The target was a SET domain-containing protein-lysine N-methyltransferase from Saprospirales, possibly a single domain of the full protein. Its site spanned strands and adjoining loops, where nonpolar patches lay among acidic side chains. No experimental measurements were used: every structure and binding effect here is a computational prediction.

Target sequence: MSLQQAPIFVAYSEVHGKGVFAGRDIEVGEVIEVCPIILFPKDQLADVRKTVLDDYYFDWGEHGEWFAFCMGYGSFYNHSYEPNAEYGMDFDAQTIDFYCIKPIAAGDEILINYNGEADNKEIVWFMK

Starting design, an 87-residue minibinder: KIEKIKAVLALSSSKTRDAFKKLGLKEGEKLLEEAIKSADSLEEIRRIVAKIIYLIYKASLREGNPEAQKKYMEAAREDLKKAEKVQ

In silico complex, binder last:
């Protein structure tokens, strides 16, 4: 685990499959996880799409030239229309960072909106 | 009501605005104005302020300024706490 600010853990989710859960109370604005990525270029996408990994890559940037696998627990956060977390892409550090947008109690599932952030066009829409 | 919450946020945000100037964080300034002028709910204000806190964190890391990081993030958290108490 490269991020130590809040303990998080994977468990079975009532929402979908496995999910990521808070190991303590997490407050608004707190960074939950900084996830390094593995980049791959567009010319490898067709091969990735033939595997189970088709469900886990993110668009990296707005030009369709790069894609990313999010490390750490980054691919296990489940979707909610009423999320308690959001993510941002740090193109300089090459990370996807998850942070809290409303209070999360210990033991609660951490949920993001796969539709992305409607009010920030600098952030890559990374839903499959 | 939401207008009282927005007014408290506007009046109590001077330290956070100072942080934006010190960090050159124009996106933070735009987001704070959005929260004050356009937000329709406390939930939306929380989401915007959470993003502000995150942006302060990233900007402070780039400048290698851990004292500023701690101080400025807490200023923005305190602004939200005051706004939440309006009920």
């Amino acid at each position: 685990m490269s991020l130590q600010q809040a303990p998080i853990f994977v468990a079975y989710s009532e929402v979908h499959g496995k999910g990521v859960f808070a190991g303590r109370d997490i407050e608004v604005g707190e960074v939950i996880e900084v996830c390094p990525i593995i980049l791959f270029p567009k010319d490898q996408l067709a091969d990735v799409r033939k595997t189970v990994l088709d469900d886990y890559y993110f668009d990296w940037g707005e030009h369709g030239e790069w894609f990313a696998f999010c490390m750490g627990y980054g691919s296990f956060y489940n979707h909610s229309y009423e999320p308690n977390a959001e993510y941002g892409m740090d193109f300089d550090a090459q990370t996807i960072d998850f942070y809290c947008i409303k209070p999360i109690a210990a033991g609660d599932e951490i949920l993001i909106n796969y539709n992305g952030e409607a009010d920030n066009k600098e952030i890559v829409w990374f839903m499959k | 009501k939401i207008e009282k919450i927005k007014a408290v946020l506007a009046l109590s945000s001077s330290k956070t605005r100072d942080a934006f100037k010190k960090l050159g964080l124009k996106e933070g300034e735009k987001l704070l104005e959005e929260a004050i002028k356009s937000a329709d709910s406390l939930e939306e204000i929380r989401r915007i302020v959470a993003k502000i806190i995150y942006l302060i964190y990233k900007a402070s890391l780039r400048e290698g300024n851990p004292e500023a990081q701690k101080k400025y993030m807490e200023a923005a958290r305190e602004d939200l706490k005051k706004a939440e108490k309006v009920q």

The binder approached mainly through its third helix, which lay across the target's Ile101, Tyr99 and Val31 and reached the acidic pair Asp90 and Asp97. Its fourth helix met the target loop bearing Glu27 and Val28. Each variant was made from, and compared with, the parent, meaning the best design up to that point. All replacements were in the binder.

Binding-wise, the p.Glu34Tyr + p.Tyr57Ile variant was predicted to be severely impaired. In the parent, Tyr57 on helix 3 rested against target Val31, while Glu34 on helix 2 had no lasting contact. The variant could not be placed reliably on the target. Losing the flat ring at 57 may have mattered, but the replacements were not separated.

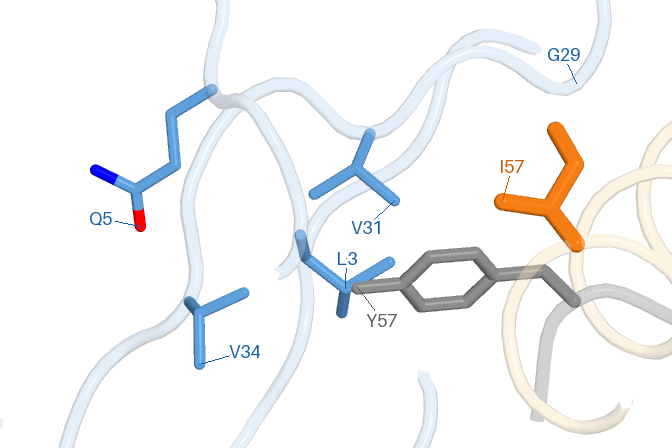
The p.Tyr57Ile replacement near target Gly29, Val31 and Val34, with the old side chain gray, the new one orange and target residues blue. Each close-up shows one of several predicted models, with close polar atoms joined by dashes; a bond that most other predictions lack is treated as absent in the text.

Once p.Leu61Arg was made, the modelled interaction was greatly strengthened. Leu61, on helix 3, had made no persistent contact, whereas arginine formed salt bridges with target Asp90 and Asp97. Binder Lys58 gave up its own bridges to those residues and hydrogen-bonded to the backbone of target Met89, and binder Lys51 left target Tyr99. The long cationic side chain apparently satisfied the acidic pair while freeing Lys58 for another role. This variant became the parent.

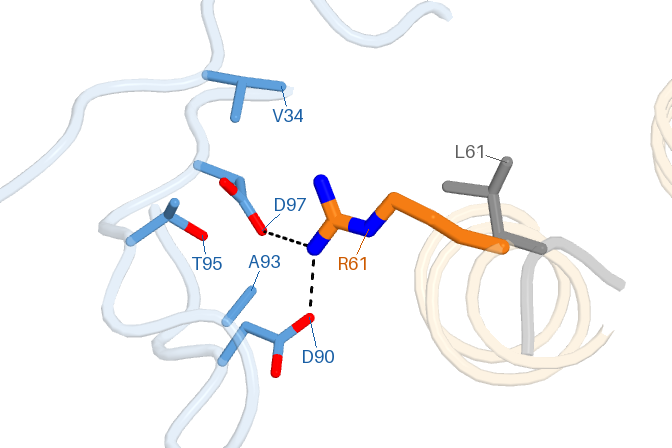
The p.Leu61Arg replacement with target Asp90, Thr95 and Asp97.

Compared with the parent, p.Ala50Gln was predicted to reduce affinity sharply. Ala50, in the middle of helix 3, had nestled against target Tyr99 and Ile101, and with glutamine no dependable binding mode emerged. A longer, polar side chain probably had no room where the helix lay so close.

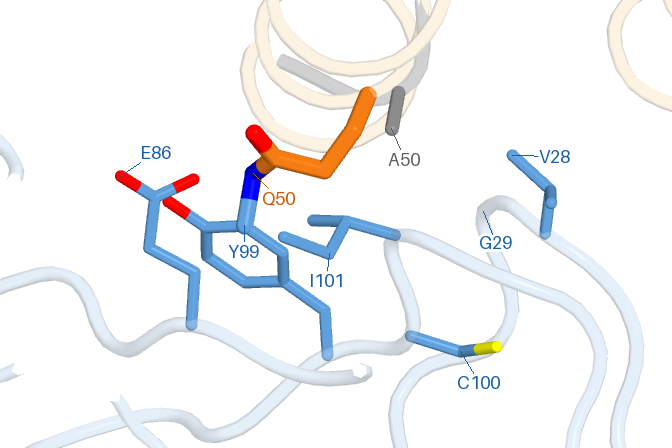
The p.Ala50Gln replacement facing target Tyr99, Cys100 and Ile101.

The computed annotation for p.Arg62Tyr was strongly affinity-reducing. The parent's Arg62 formed a salt bridge with target Asp92. Tyrosine touched Asp90 and Asp92 and hydrogen-bonded to Asp90 and the Ala93 backbone, but the binder shifted. Its Tyr72 gained a hydrogen bond to Asp92, while its Glu43 and Leu80 lost their packing on target Lys102 and Val28. The new hydrogen bonds seemingly did not repay the lost charge and the displacement.

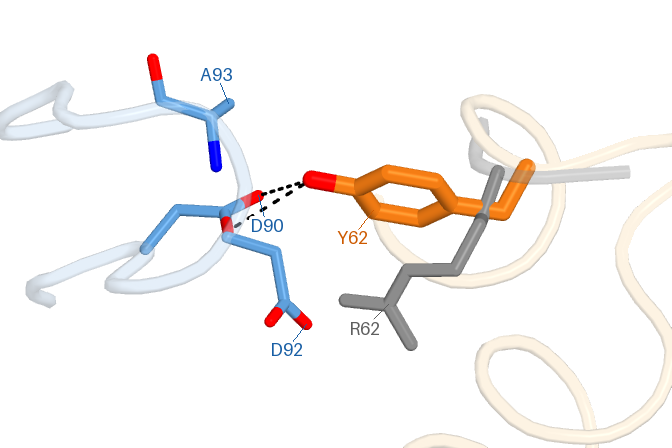
The p.Arg62Tyr replacement beside target Asp90, Asp92 and Ala93.

Against the parent, p.Tyr54Phe + p.Arg62His likely lost on binding by a wide margin. Tyr54, central to helix 3, had covered target Gly88, Asp97 and Tyr99 and hydrogen-bonded to Asp97. Phenylalanine lacks that hydroxyl, and mostly neutral histidine is a poor stand-in for the arginine paired with Asp92. The model found no convincing complex, and either replacement could have been responsible.

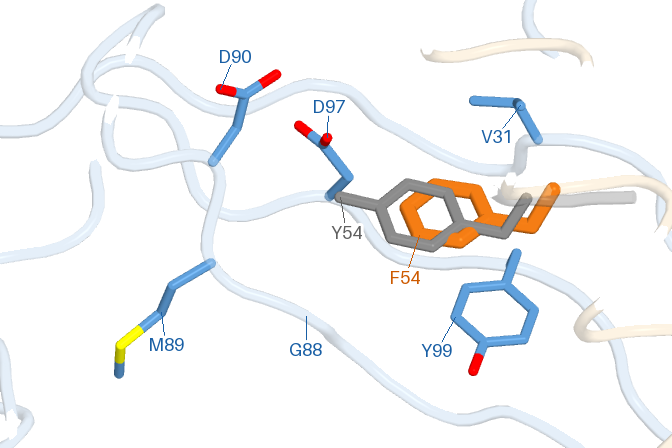
The p.Tyr54Phe replacement over target Gly88, Asp97 and Tyr99.

The p.Lys58Ile + p.Arg61Ile variant was expected to bind far more weakly than the parent. Ile58 still touched target Asp90 but could not keep the hydrogen bond to the Met89 backbone. Ile61 had no stable partner, so the bridges to Asp90 and Asp97 vanished. Nonpolar side chains presumably left this acidic patch uncompensated.

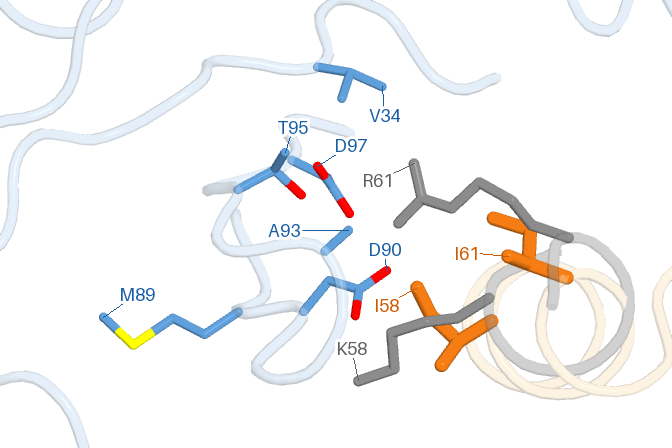
The p.Lys58Ile + p.Arg61Ile replacements near target Met89, Asp90 and Asp97.

For p.Ile53Glu + p.Leu80Val, predicted binding was badly impaired. Ile53 on helix 3 had lain against target Gly29, and Leu80 on helix 4 against Val28. The variant's position on the target was uncertain. A carboxylate against a glycine in an acidic loop and a shorter reach toward Val28 were both plausible liabilities.

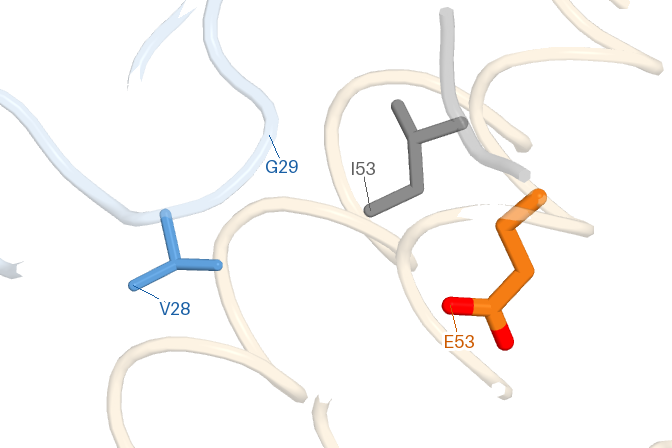
The p.Ile53Glu replacement near target Val28 and Gly29, with the variant superimposed on the parent's pose.

With p.Ile53Leu + p.Lys58Leu in place, the computed interaction was heavily undermined. Leu53 retained the contact with target Gly29 and Leu58 that with Asp90, but the hydrogen bond to Met89 disappeared. Binder Leu80 also left target Val28, and binder Glu43 came near the like-charged target Glu82. New contacts from binder Arg46 to target Pro103 and from binder Arg62 to Asp90 evidently did not compensate. Neither leucine could be blamed individually.

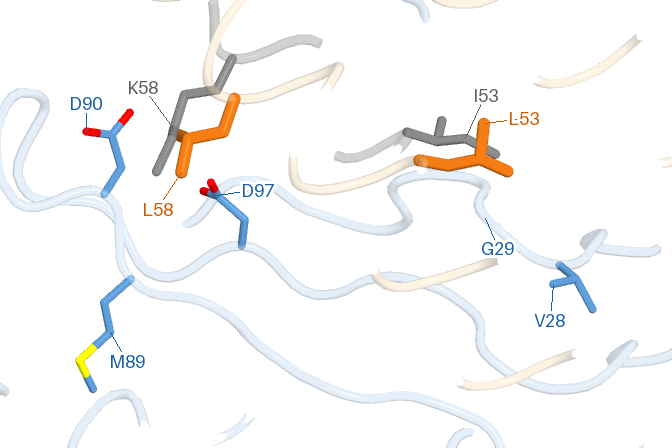
The p.Ile53Leu + p.Lys58Leu replacements with target Gly29, Met89 and Asp90.

Relative to the parent, p.Arg47Leu + p.Tyr57His was predicted to roughly preserve affinity. Arg47, on helix 3, had leaned on target Glu86 and Ile101; leucine kept Ile101 and exchanged Glu86 for Ala118. His57 still met Val31, suggesting that a smaller ring could serve there. Binder Lys51 gained a salt bridge to Glu86 and binder Arg46 reached Pro103, so gains and losses may have cancelled. The parent was retained.

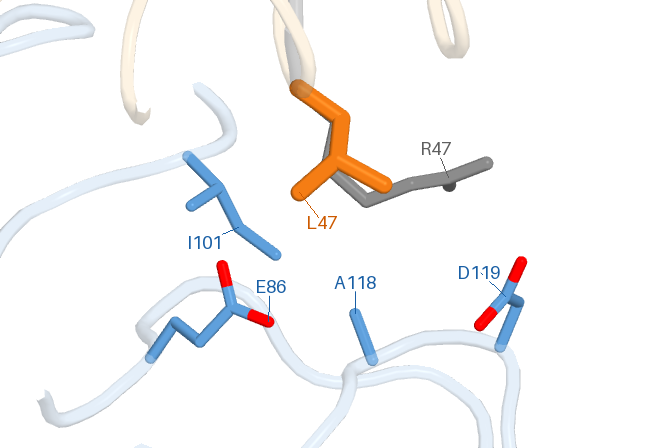
The p.Arg47Leu replacement among target Glu86, Ile101, Ala118 and Asp119.

The prediction for p.Tyr54Ser was a large loss of affinity, and no credible docked arrangement was found. Serine has a hydroxyl but is probably too short to deliver it to target Asp97, and it has no ring to cover Gly88 and Tyr99. As a lone replacement, it showed how much the modelled interface depended on Tyr54.

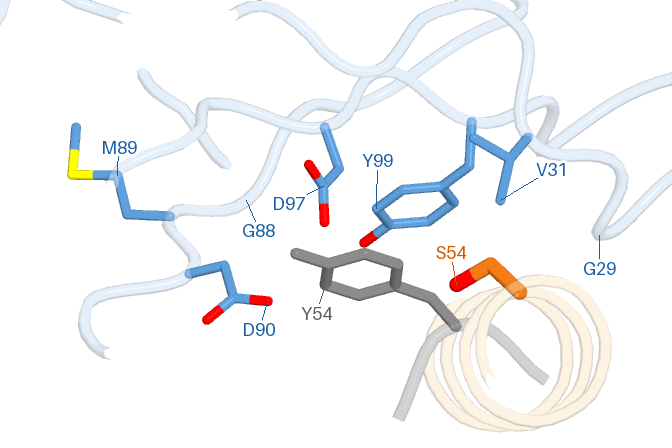
The p.Tyr54Ser replacement opposite target Gly88, Asp97 and Tyr99.

Set against the parent, p.Ile53Pro + p.Tyr54Val likely lost heavily on binding. The side chains that had met target Gly29 and the surface around Tyr99 were both replaced, and the complex was not reliably modelled. Proline tends to disrupt a helix, and valine offers neither a ring nor a hydroxyl, so either could have sufficed.

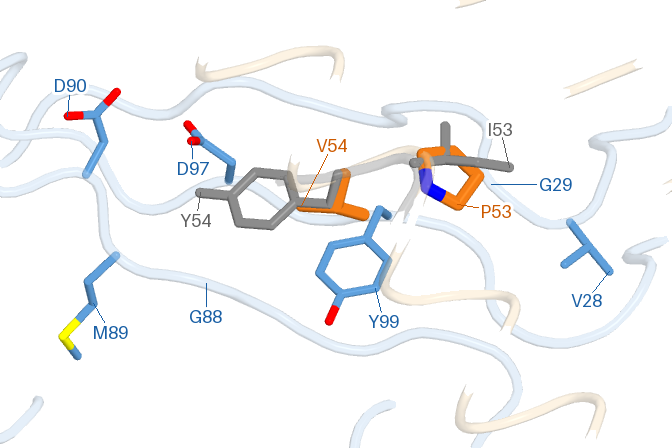
The p.Ile53Pro + p.Tyr54Val replacements near target Gly29, Asp97 and Tyr99, with the variant superimposed on the parent's pose.

The p.Lys58His + p.Arg61Leu variant presumably bound much more weakly than the parent. It removed the lysine that bonded to target Met89 and the arginine that bridged Asp90 and Asp97, and it yielded no trustworthy pose. The starting design had also carried Leu61, but with Lys58 serving the aspartates, which suggested that they needed a cation from at least one of these positions.

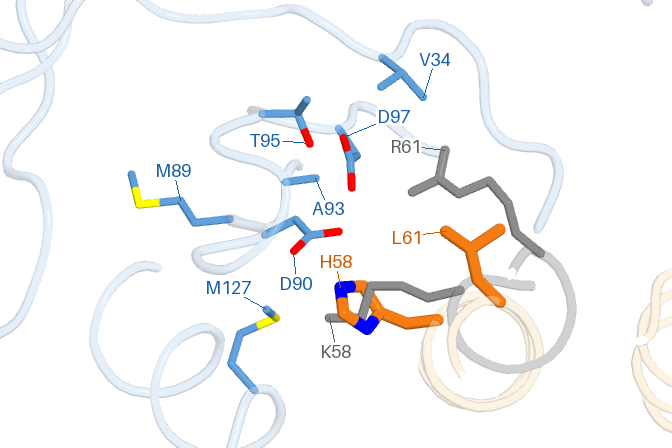
The p.Lys58His + p.Arg61Leu replacements facing target Met89, Asp90 and Asp97.

In predicted binding, the p.Arg62Lys variant was essentially unchanged. Lysine reproduced both the packing and the salt bridge with target Asp92. Given the earlier tyrosine result, a flexible, positive side chain seemed to matter more than arginine's particular head group. The parent kept Arg62.

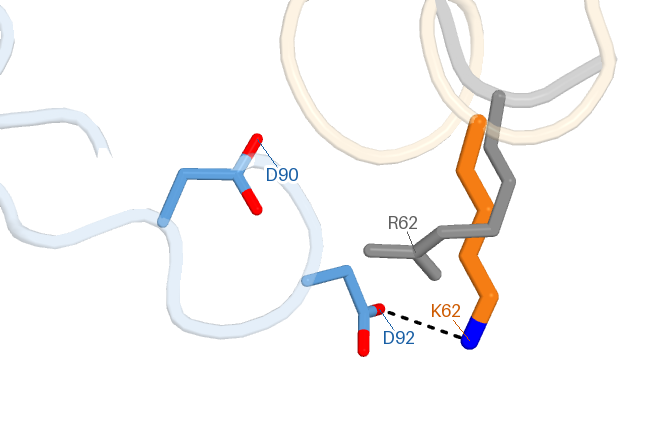
The p.Arg62Lys replacement beside target Asp90 and Asp92.

Once p.Leu80Val was made on its own, the modelled interaction was greatly weakened. Leucine had reached from helix 4 to target Val28, whereas valine, one carbon shorter, held no consistent contact. Valine's lower helix propensity may have added to the cost. This replacement could alone have explained the earlier loss with p.Ile53Glu, leaving that glutamate's effect unresolved.

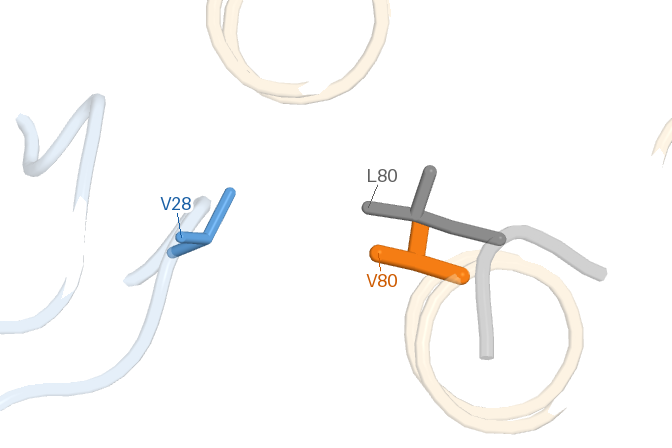
The p.Leu80Val replacement opposite target Val28.

Compared with the parent, p.Glu43Asp + p.Lys58Arg was predicted to enhance affinity. Asp43, near the start of helix 3, kept the packing and salt bridge with target Lys102. Arg58 kept the hydrogen bond to the Met89 backbone and the contact with Asp90. Binder Arg46 newly touched target Pro103, but it had also done so in variants that did not improve. The contacts therefore did not clearly explain the gain, nor could it be assigned to one replacement. Both were carried into the new parent.

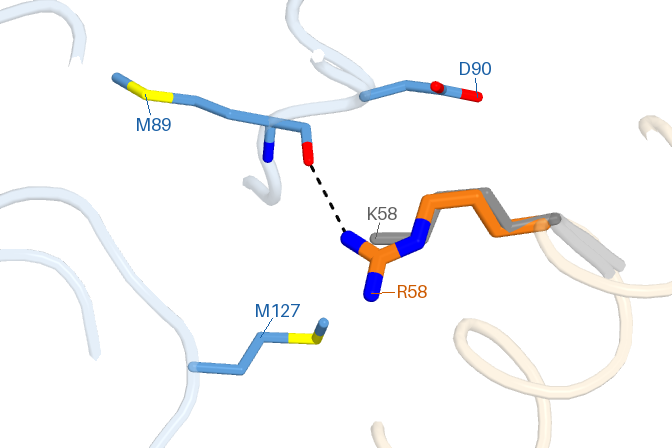
The p.Lys58Arg replacement near target Met89, Asp90 and Met127.

The computed annotation for p.Arg47Leu + p.Tyr54Val was strongly affinity-reducing. In this parent, Arg47 touched target Glu86, Ile101 and Ala118 and formed a salt bridge with Asp119, while Tyr54 held its usual place at Asp97 and Tyr99. The variant had no well-defined placement. Because Leu47 had been tolerated earlier, albeit in another background, losing Tyr54 was the likelier cause.

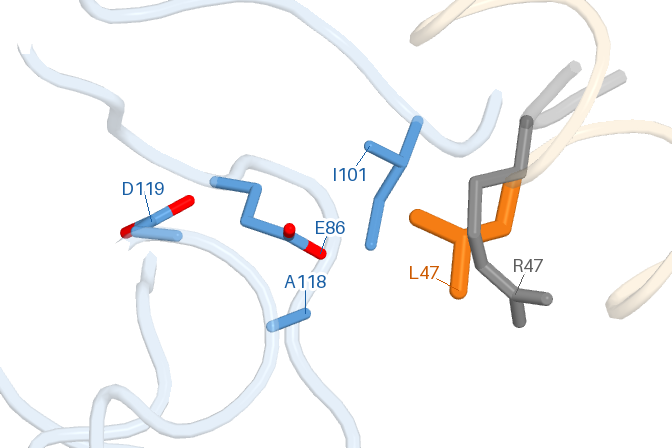
The p.Arg47Leu replacement with target Glu86, Ile101, Ala118 and Asp119.

Against the parent, p.Arg46Ser likely lost on binding. Arg46, on helix 3, had stretched across target Val28 and Pro103. Serine instead hydrogen-bonded to the backbone of target Ile101, while binder Asp43 and Leu80 lost their packing on Lys102 and Val28. The arginine's length apparently provided coverage that the hydrogen bond could not replace.

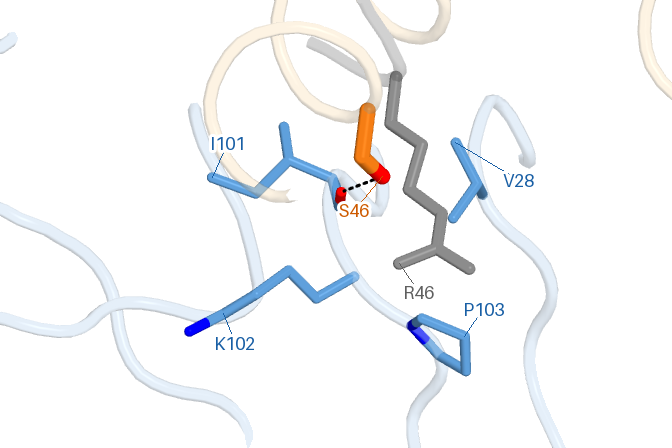
The p.Arg46Ser replacement near target Val28, Ile101, Lys102 and Pro103.

The best design overall carried p.Glu43Asp + p.Lys58Arg + p.Leu61Arg. It was predicted to bind far better than the starting design, with a confidently modelled interface.

Final sequence: KIEKIKAVLALSSSKTRDAFKKLGLKEGEKLLEEAIKSADSLDEIRRIVAKIIYLIYRASRREGNPEAQKKYMEAAREDLKKAEKVQ

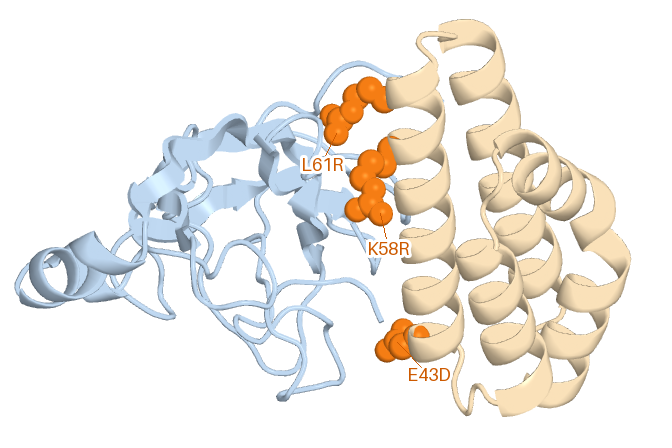
The final complex, with the target pale blue, the binder pale orange and the side chains that differ from the start as orange spheres.

For this target, the predictions favored a close-fitting helix 3 with a small residue at binder position 50, against target Tyr99 and Ile101, and tyrosine at 54 to cover Gly88 and Tyr99 and bond to Asp97. They favored cations along the acidic edge: arginine at 61 for Asp90 and Asp97, arginine or lysine at 58 for the Met89 backbone, and either at 62 beside Asp92. On the other flank, they favored leucine at 80 against target Val28 and a long side chain such as arginine at 46, reaching Pro103. An acid at 43 paired with target Lys102, isoleucine at 53 met Gly29 and a ring at 57 met Val31, although these positions were only changed alongside others. Position 47 appeared more permissive. The predictions argued against enlarging Ala50, shrinking Tyr54, shortening Leu80 or Arg46, and removing the positive charges that faced the target's aspartates.